The target was RsfS, a bacterial ribosomal silencing factor, and the binder was a 118-residue nanobody. Every structure here was computed, and every change in binding reflects a model's assessment of the interface rather than a measurement.

The target sequence was: MQDTRDILKLVAETLQEKKGSDIMILEVKDLTLITDYFVIATGNSRIQVQALARHVEEKLEEQGIRPFRVEGLQEAQWVLMDYGTVVVHIFLPEQRQYYNLERLWGDARVITDLIDPV

The starting nanobody, numbered sequentially rather than by an antibody scheme, was: QVQLVETGGGLVQPGGSLKLSCAASGSISSFNLLGWYRQAPGKQRELVATMFLGGFIYSEDSVKGRFTISRDNAKNTVYLQMNSLKPEDTAVYYCNAVRLSYGVDDYWGQGTQVTVSS

Predicted structure:
């Protein structure tokens, strides 16, 4: 049984360690019943996007946590990793700006205490 | 490939209502984003309303409370109910569907004209 907060911490730590940029955590549980949190990050190349996604998957698997689905990994323009209460989105910069999920959830609470300020 | 066909546009007086339909040639339950965009003459295409992961609904402020996006998975159809129409709602309305597979599959309909004229 996995605590959602532990999933969030592990995902955020992994993305930071692997130099993901513009990492954002949105609390959406009061806005929708689909999930509780989005974690959104940018990789600067398709290779980095794939690496970020694979490292997140590896770290969570070490804790016995597997995603319900992973989409978009092969071309790595936008990767979606569905962990139930947490959905991870990893974008190339152009796709992040185009789909602009942050604007869609503009009323969501931004979680800042899991992301190193430095 | 999925084809999207919009119907239901037309000429309507201010304050009137229209319901747009977007029929898909395949299942819509697998799409990550379903939405409606519009393009007025001489303007860029803009988002009107979108449905994310089949549950979260976003509408632009200019249409919030007046336009409602919905879907019927059994009929593979997305709807836009437009109430309290204004002359500034005059545009070509486009259905959009986005699915993550190997990459990002982004499908568009041909559009349907909505004209609100006093």

The site was a largely hydrophobic surface where strands of the target, carrying F38, W78, L80 and H89, met a helical stretch carrying Y99, L101 and L104. Loops bordered it, with the target's T32, I34 and W105 on the side facing CDR2 and its G72, Q74 and E75 alongside CDR3. At the edges, the binder's N32 hydrogen-bonded to the target's E71, and its framework residue E60 formed a salt bridge with the target's R103.

The L53F/Y58A variant was predicted to be less able to bind than the starting design. In CDR2, L53 had rested on the target's I34, and Y58 on its L104. The variant had no reliable pose, so although removing the tyrosine ring plausibly cost hydrophobic packing, neither mutation could be blamed alone.

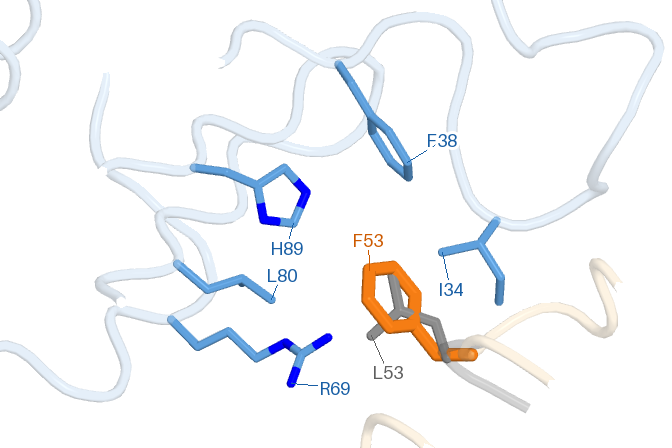
L53F is shown near the target's I34, F38 and H89, with the old side chain gray, the new one orange and target residues blue. The close-ups each come from a single predicted structure, whose polar contacts are dashed; only those that persist from model to model count as bonds in the text.

G55N, also in CDR2, yielded a binder computed to be about equivalent to the start. The glycine had only grazed the target's T32 and I34, whereas asparagine lay against I34. A polar amide probably gained little from an aliphatic neighbor, and the glycine was kept.

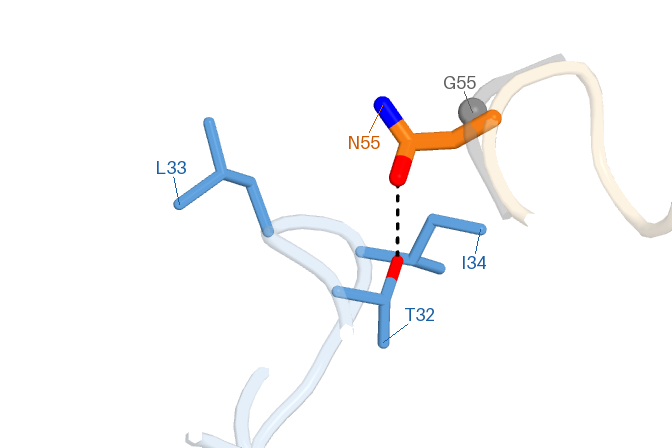
G55N is shown beside the target's T32 and I34.

L33F, in CDR1, made predicted binding much weaker. The leucine had fitted against the target's W78 and Y99, and with phenylalanine the model could not settle on a complex. Both side chains are hydrophobic, so the likely problem was shape, with a larger, rigid ring unable to fit where the branched leucine had.

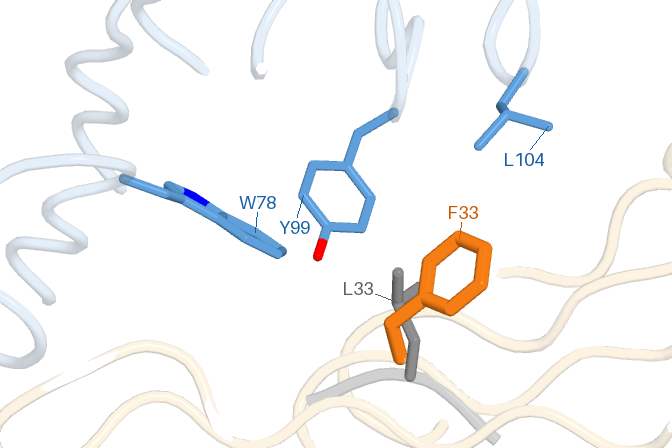
L33F is shown with the target's W78, Y99 and L104.

With Y102R/V104I in CDR3, expected binding went up. Y102 had lain on the target's Q74 and made a backbone-to-backbone hydrogen bond with E75. Arginine kept both interactions and extended the backbone pairing to Q74. Valine at 104 had reached only the target's Y99, while isoleucine also reached W78, and elsewhere the binder's L53 met the target's F38. Better loop pairing and fuller aromatic packing could each have contributed. This became the working design.

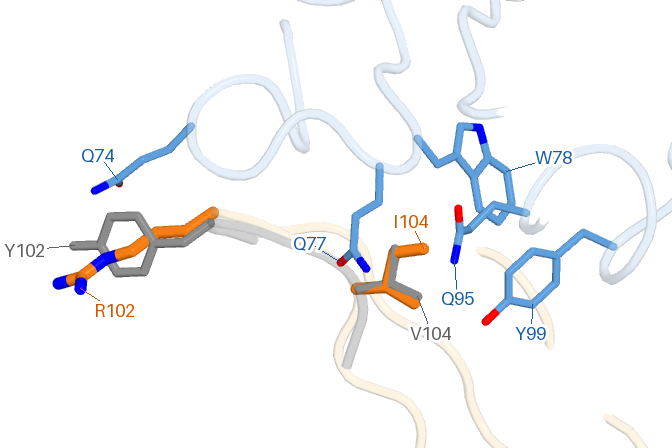
Y102R/V104I is shown with the target's Q74, W78 and Y99.

The F52P/I104V variant was modelled as far less able to bind than the working design. F52, in CDR2, had sat among the target's F38, W78, L101 and W105, and I104 against its W78 and Y99. No dependable pose remained. Both mutations removed hydrophobic bulk, and proline presumably left the space around the old ring unfilled.

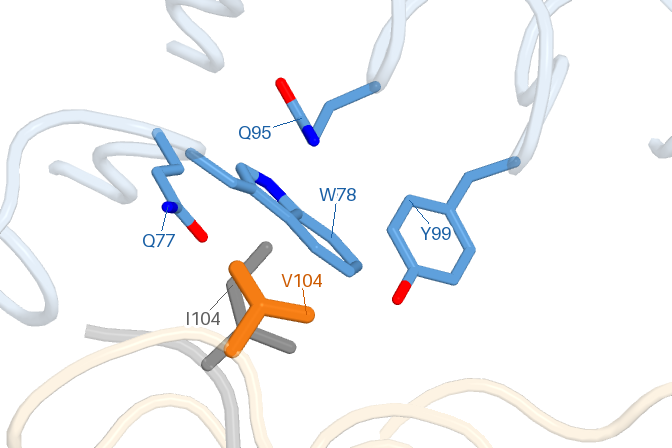
I104V is shown near the target's Q77, W78 and Y99.

F56R, in CDR2, yielded a tighter predicted binder. Phenylalanine had packed against the target's L104 and W105. Arginine preserved that packing while adding a hydrogen bond to the L104 backbone and a salt bridge with the target's D107. Its long stem and charged tip seemed well suited to a spot where hydrophobic surface gave way to an acidic rim.

The binder's F52 also picked up the target's I34, while its T50, L53 and D106 lost contact with the target's L104, F38 and Y99, respectively. R56 joined the working design.

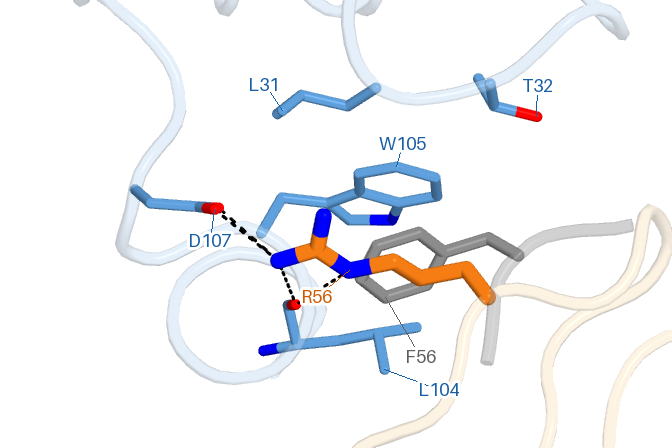
F56R is shown with the target's L104, W105 and D107.

On the model's prediction, L100F/G103N made binding much weaker. In CDR3, L100 had nestled against the target's E71, W78 and L80, while G103 had merely skirted its G72 and E75. The variant could not be placed with confidence. The ring may have crowded the leucine's niche, or losing glycine may have strained the loop.

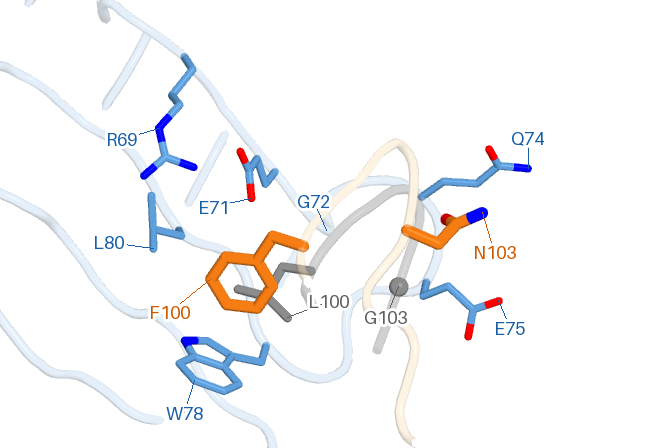
L100F/G103N is shown with the target's E71, G72, E75, W78 and L80.

With R56I/L100Y, computed binding fell steeply, and no trustworthy pose emerged. Isoleucine could not reproduce the arginine's bonds to the target's D107 and L104 backbone, and tyrosine again put a ring where leucine had fitted against its W78 and L80. Either change could have done the damage.

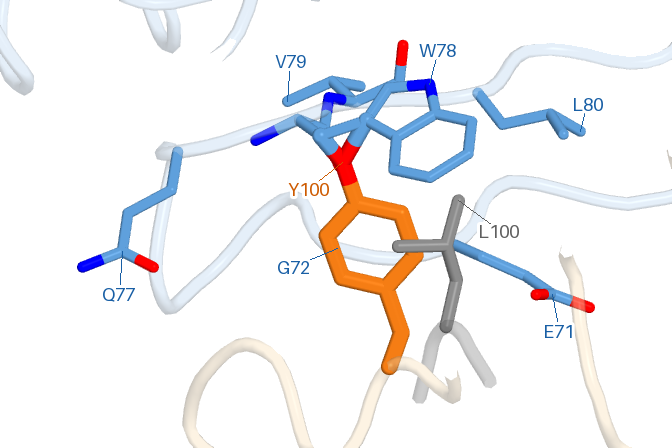
L100Y is shown near the target's E71, W78 and L80.

The R102K/G103R variant was predicted to be less able to bind. Lysine at 102 only brushed the target's loop, losing the backbone pairing with Q74 and E75. The new R103 lay against the target's E75, and the binder's I104 gained a backbone hydrogen bond to that residue. The loop had apparently shifted, and extra positive charge beside a glutamate did not make up for it.

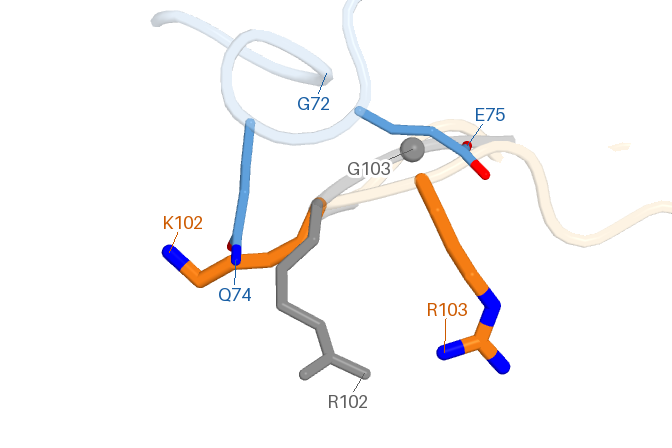
R102K/G103R is shown with the target's G72, Q74 and E75.

L53F/R56S yielded a looser binder in the model. F53 packed on the target's I34, which leucine had by then only skimmed, and the binder's F52 gained the target's H89. Serine, however, retained only the contact with the target's W105, giving up D107 and L104, and the binder's R102 lost its backbone bond to Q74. The missing arginine interactions were the likeliest cause, though the pair did not isolate them.

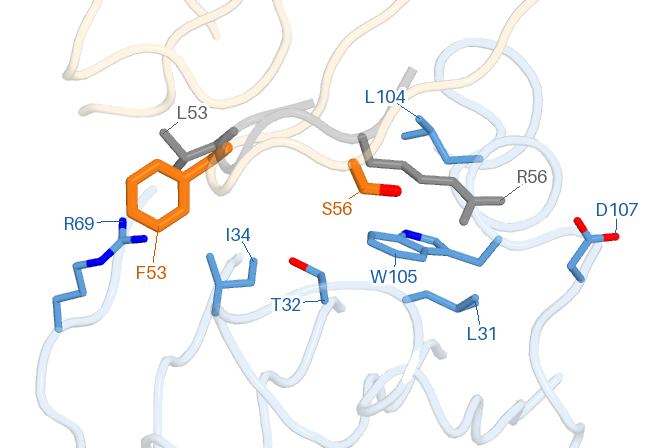
L53F/R56S is shown with the target's I34, L104, W105 and D107.

I104E made predicted binding much weaker. Isoleucine had covered the target's Q77, W78 and Y99. Glutamate stayed against Q77 and Y99, even hydrogen-bonding to the tyrosine, but left W78. Nearby, the binder's S101 lost its backbone bond to the target's G72 and its L100 slipped off E71. Gains elsewhere, including the binder's V98 reaching W78, did not compensate. A carboxylate was probably too costly to desolvate against this aromatic surface.

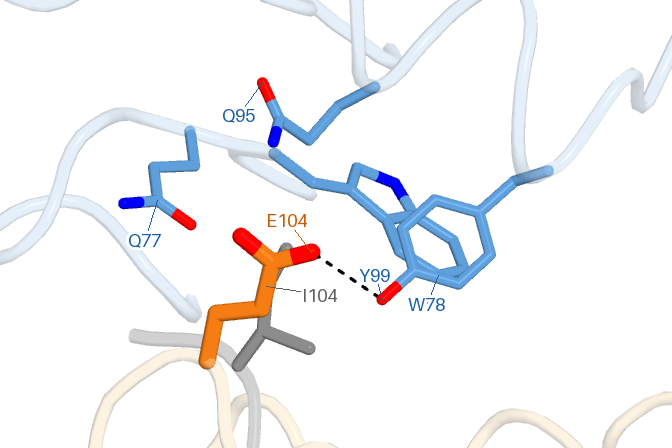
I104E is shown with the target's Q77, W78 and Y99.

With G55A, expected binding went down. The glycine had no consistent contact in the working design, and alanine packed against the target's I34. The binder's L53 also gained I34 while its F52 lost it, and its D106 regained a hydrogen bond to the target's Y99. These exchanges did not clearly explain the decline, and simple crowding seemed unlikely, since the larger asparagine had been tolerated earlier.

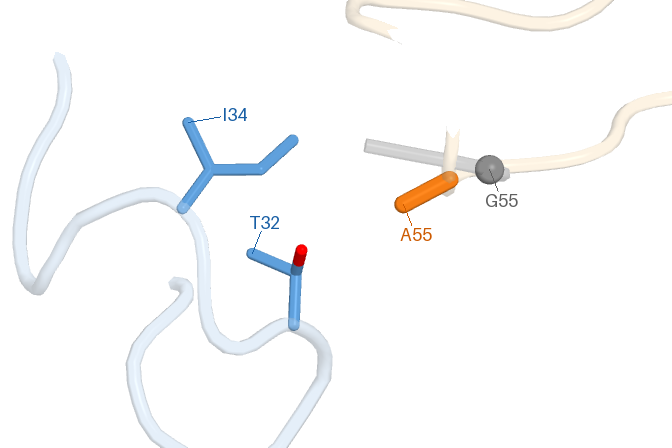
G55A is shown beside the target's T32 and I34.

The I57V/D106N variant was also computed to be less able to bind. Position 57 in CDR2 stayed at the fringe of the target's L104, and position 106 in CDR3 at the fringe of its Y99. The contacts offered no explanation for the loss.

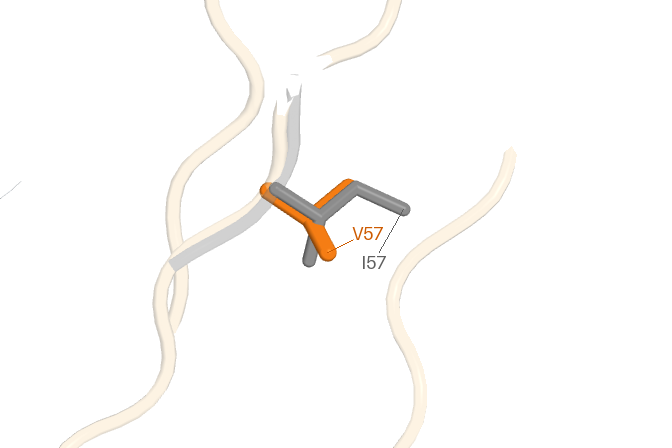
I57V is shown, with no target residue close enough to draw.

S30K, in CDR1, yielded a predicted binder about equivalent to the working design. Neither serine nor lysine made steady contact with the target, so the added charge presumably faced solvent. The mutation was not kept.

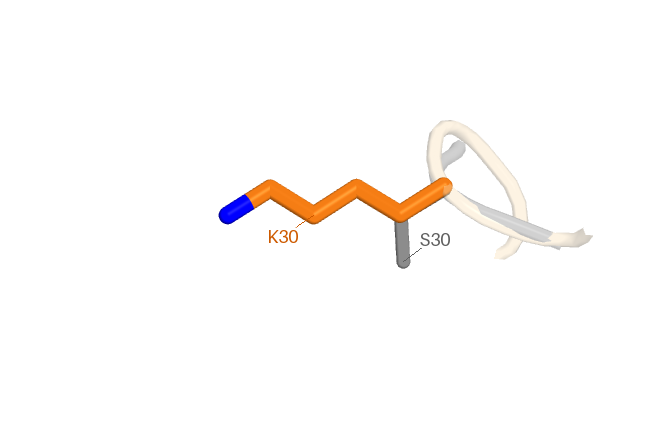
S30K is shown, with no target residue within drawing range.

On the model's prediction, R56Y/Y58Q/L100Y made binding much weaker and left no credible pose. It removed the arginine's salt bridge to the target's D107, took away the ring lying on its R103 and L104, and again enlarged the leucine beside its W78 and L80. With all these disturbed together, no single cause could be assigned.

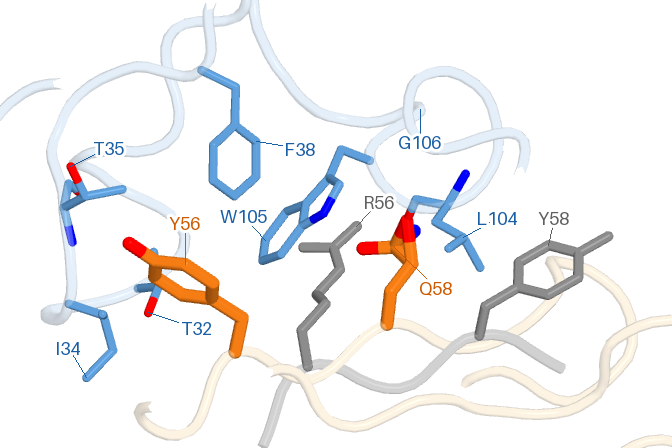
R56Y/Y58Q is shown near the target's T32, I34, L104 and W105.

With R102Y/I104V, which restored the original CDR3, computed binding dropped sharply. Tyrosine kept the backbone bonds to the target's Q74 and E75, so that pairing did not require arginine. Valine held on to the target's Y99 but lost Q77 and W78. Elsewhere, the binder's T50 replaced R56 against the target's L104, and its D106 bonded to Y99. The contacts pointed to isoleucine's longer reach as the more important feature, although the two positions had again changed together.

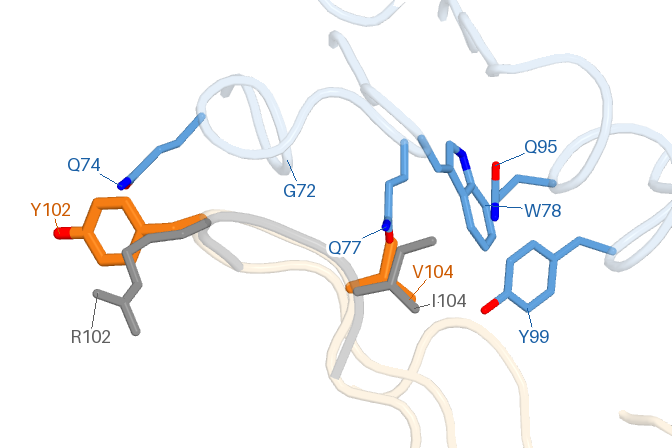
R102Y/I104V is shown with the target's Q74, Q77, W78 and Y99.

The F52P/L53F/G55A variant was predicted to be better able to bind. F52 had contacted the target's I34, F38, L101, L104 and W105, and proline kept only L104 and W105. F53 took over the central role, settling among the target's I34, F38, W78, H89, L101 and W105, where leucine had been peripheral. A55 packed against the target's T32 and I34 and made a backbone hydrogen bond to T32. The binder's T50 took over packing on the target's L104 from R56.

Each of these mutations had appeared in a design predicted to be worse, so they seemed to depend on one another. Most plausibly, proline vacated the pocket and reshaped CDR2, letting the neighboring ring enter and bringing alanine against the rim. All three were carried into the working design.

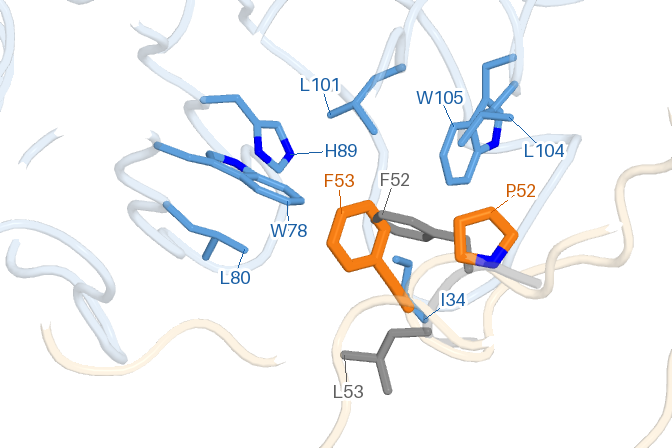
F52P/L53F is shown with the target's I34, W78, H89, L101, L104 and W105.

V98F/L100A/R102H yielded a far looser predicted binder, with no settled pose. In CDR3, V98 had rested on the target's Y99, L100 on its E71, W78 and L80, and R102 along its Q74 and E75. Enlarging the valine may have caused a clash and trimming the leucine may have left a cavity, but neither effect could be separated from that of the histidine.

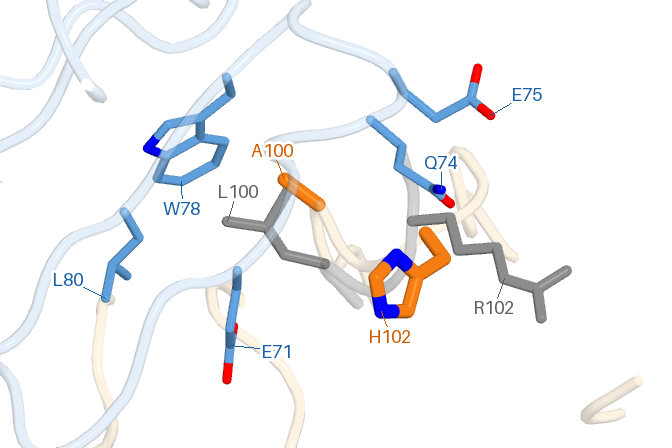
L100A/R102H is shown with the target's E71, Q74, E75, W78 and L80.

The best design overall therefore carried F52P/L53F/G55A/F56R/Y102R/V104I. It had a confidently modelled interface and was predicted to bind far better than the starting nanobody.

Its sequence was: QVQLVETGGGLVQPGGSLKLSCAASGSISSFNLLGWYRQAPGKQRELVATMPFGARIYSEDSVKGRFTISRDNAKNTVYLQMNSLKPEDTAVYYCNAVRLSRGIDDYWGQGTQVTVSS

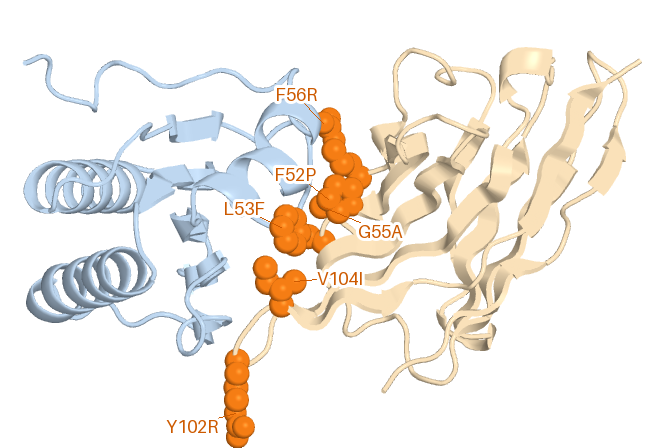
The whole final complex is shown with the target pale blue, the binder pale orange and the side chains that differ from the start as orange spheres.

Taken together, the predictions favored a single CDR2 phenylalanine in the pocket lined by the target's F38, W78, L101 and W105, best supplied from position 53 with P52 and A55 alongside. They favored arginine at binder position 56, reaching the target's D107 and L104 backbone, with the binder's Y58 and E60 retained beside the target's L104 and R103. Around the target's W78, L80 and Y99, they favored aliphatic side chains of the right size, namely the binder's L33, V98, L100 and I104, while S101 and R102 paired through their backbones with the target's G72, Q74 and E75.

The clearest things to avoid, on these predictions, were a ring at binder position 33, an acidic side chain at 104, and alanine at 55 without the accompanying CDR2 changes. Every design that replaced the binder's L100, R56 or G103 also fared worse, though always in company with other mutations.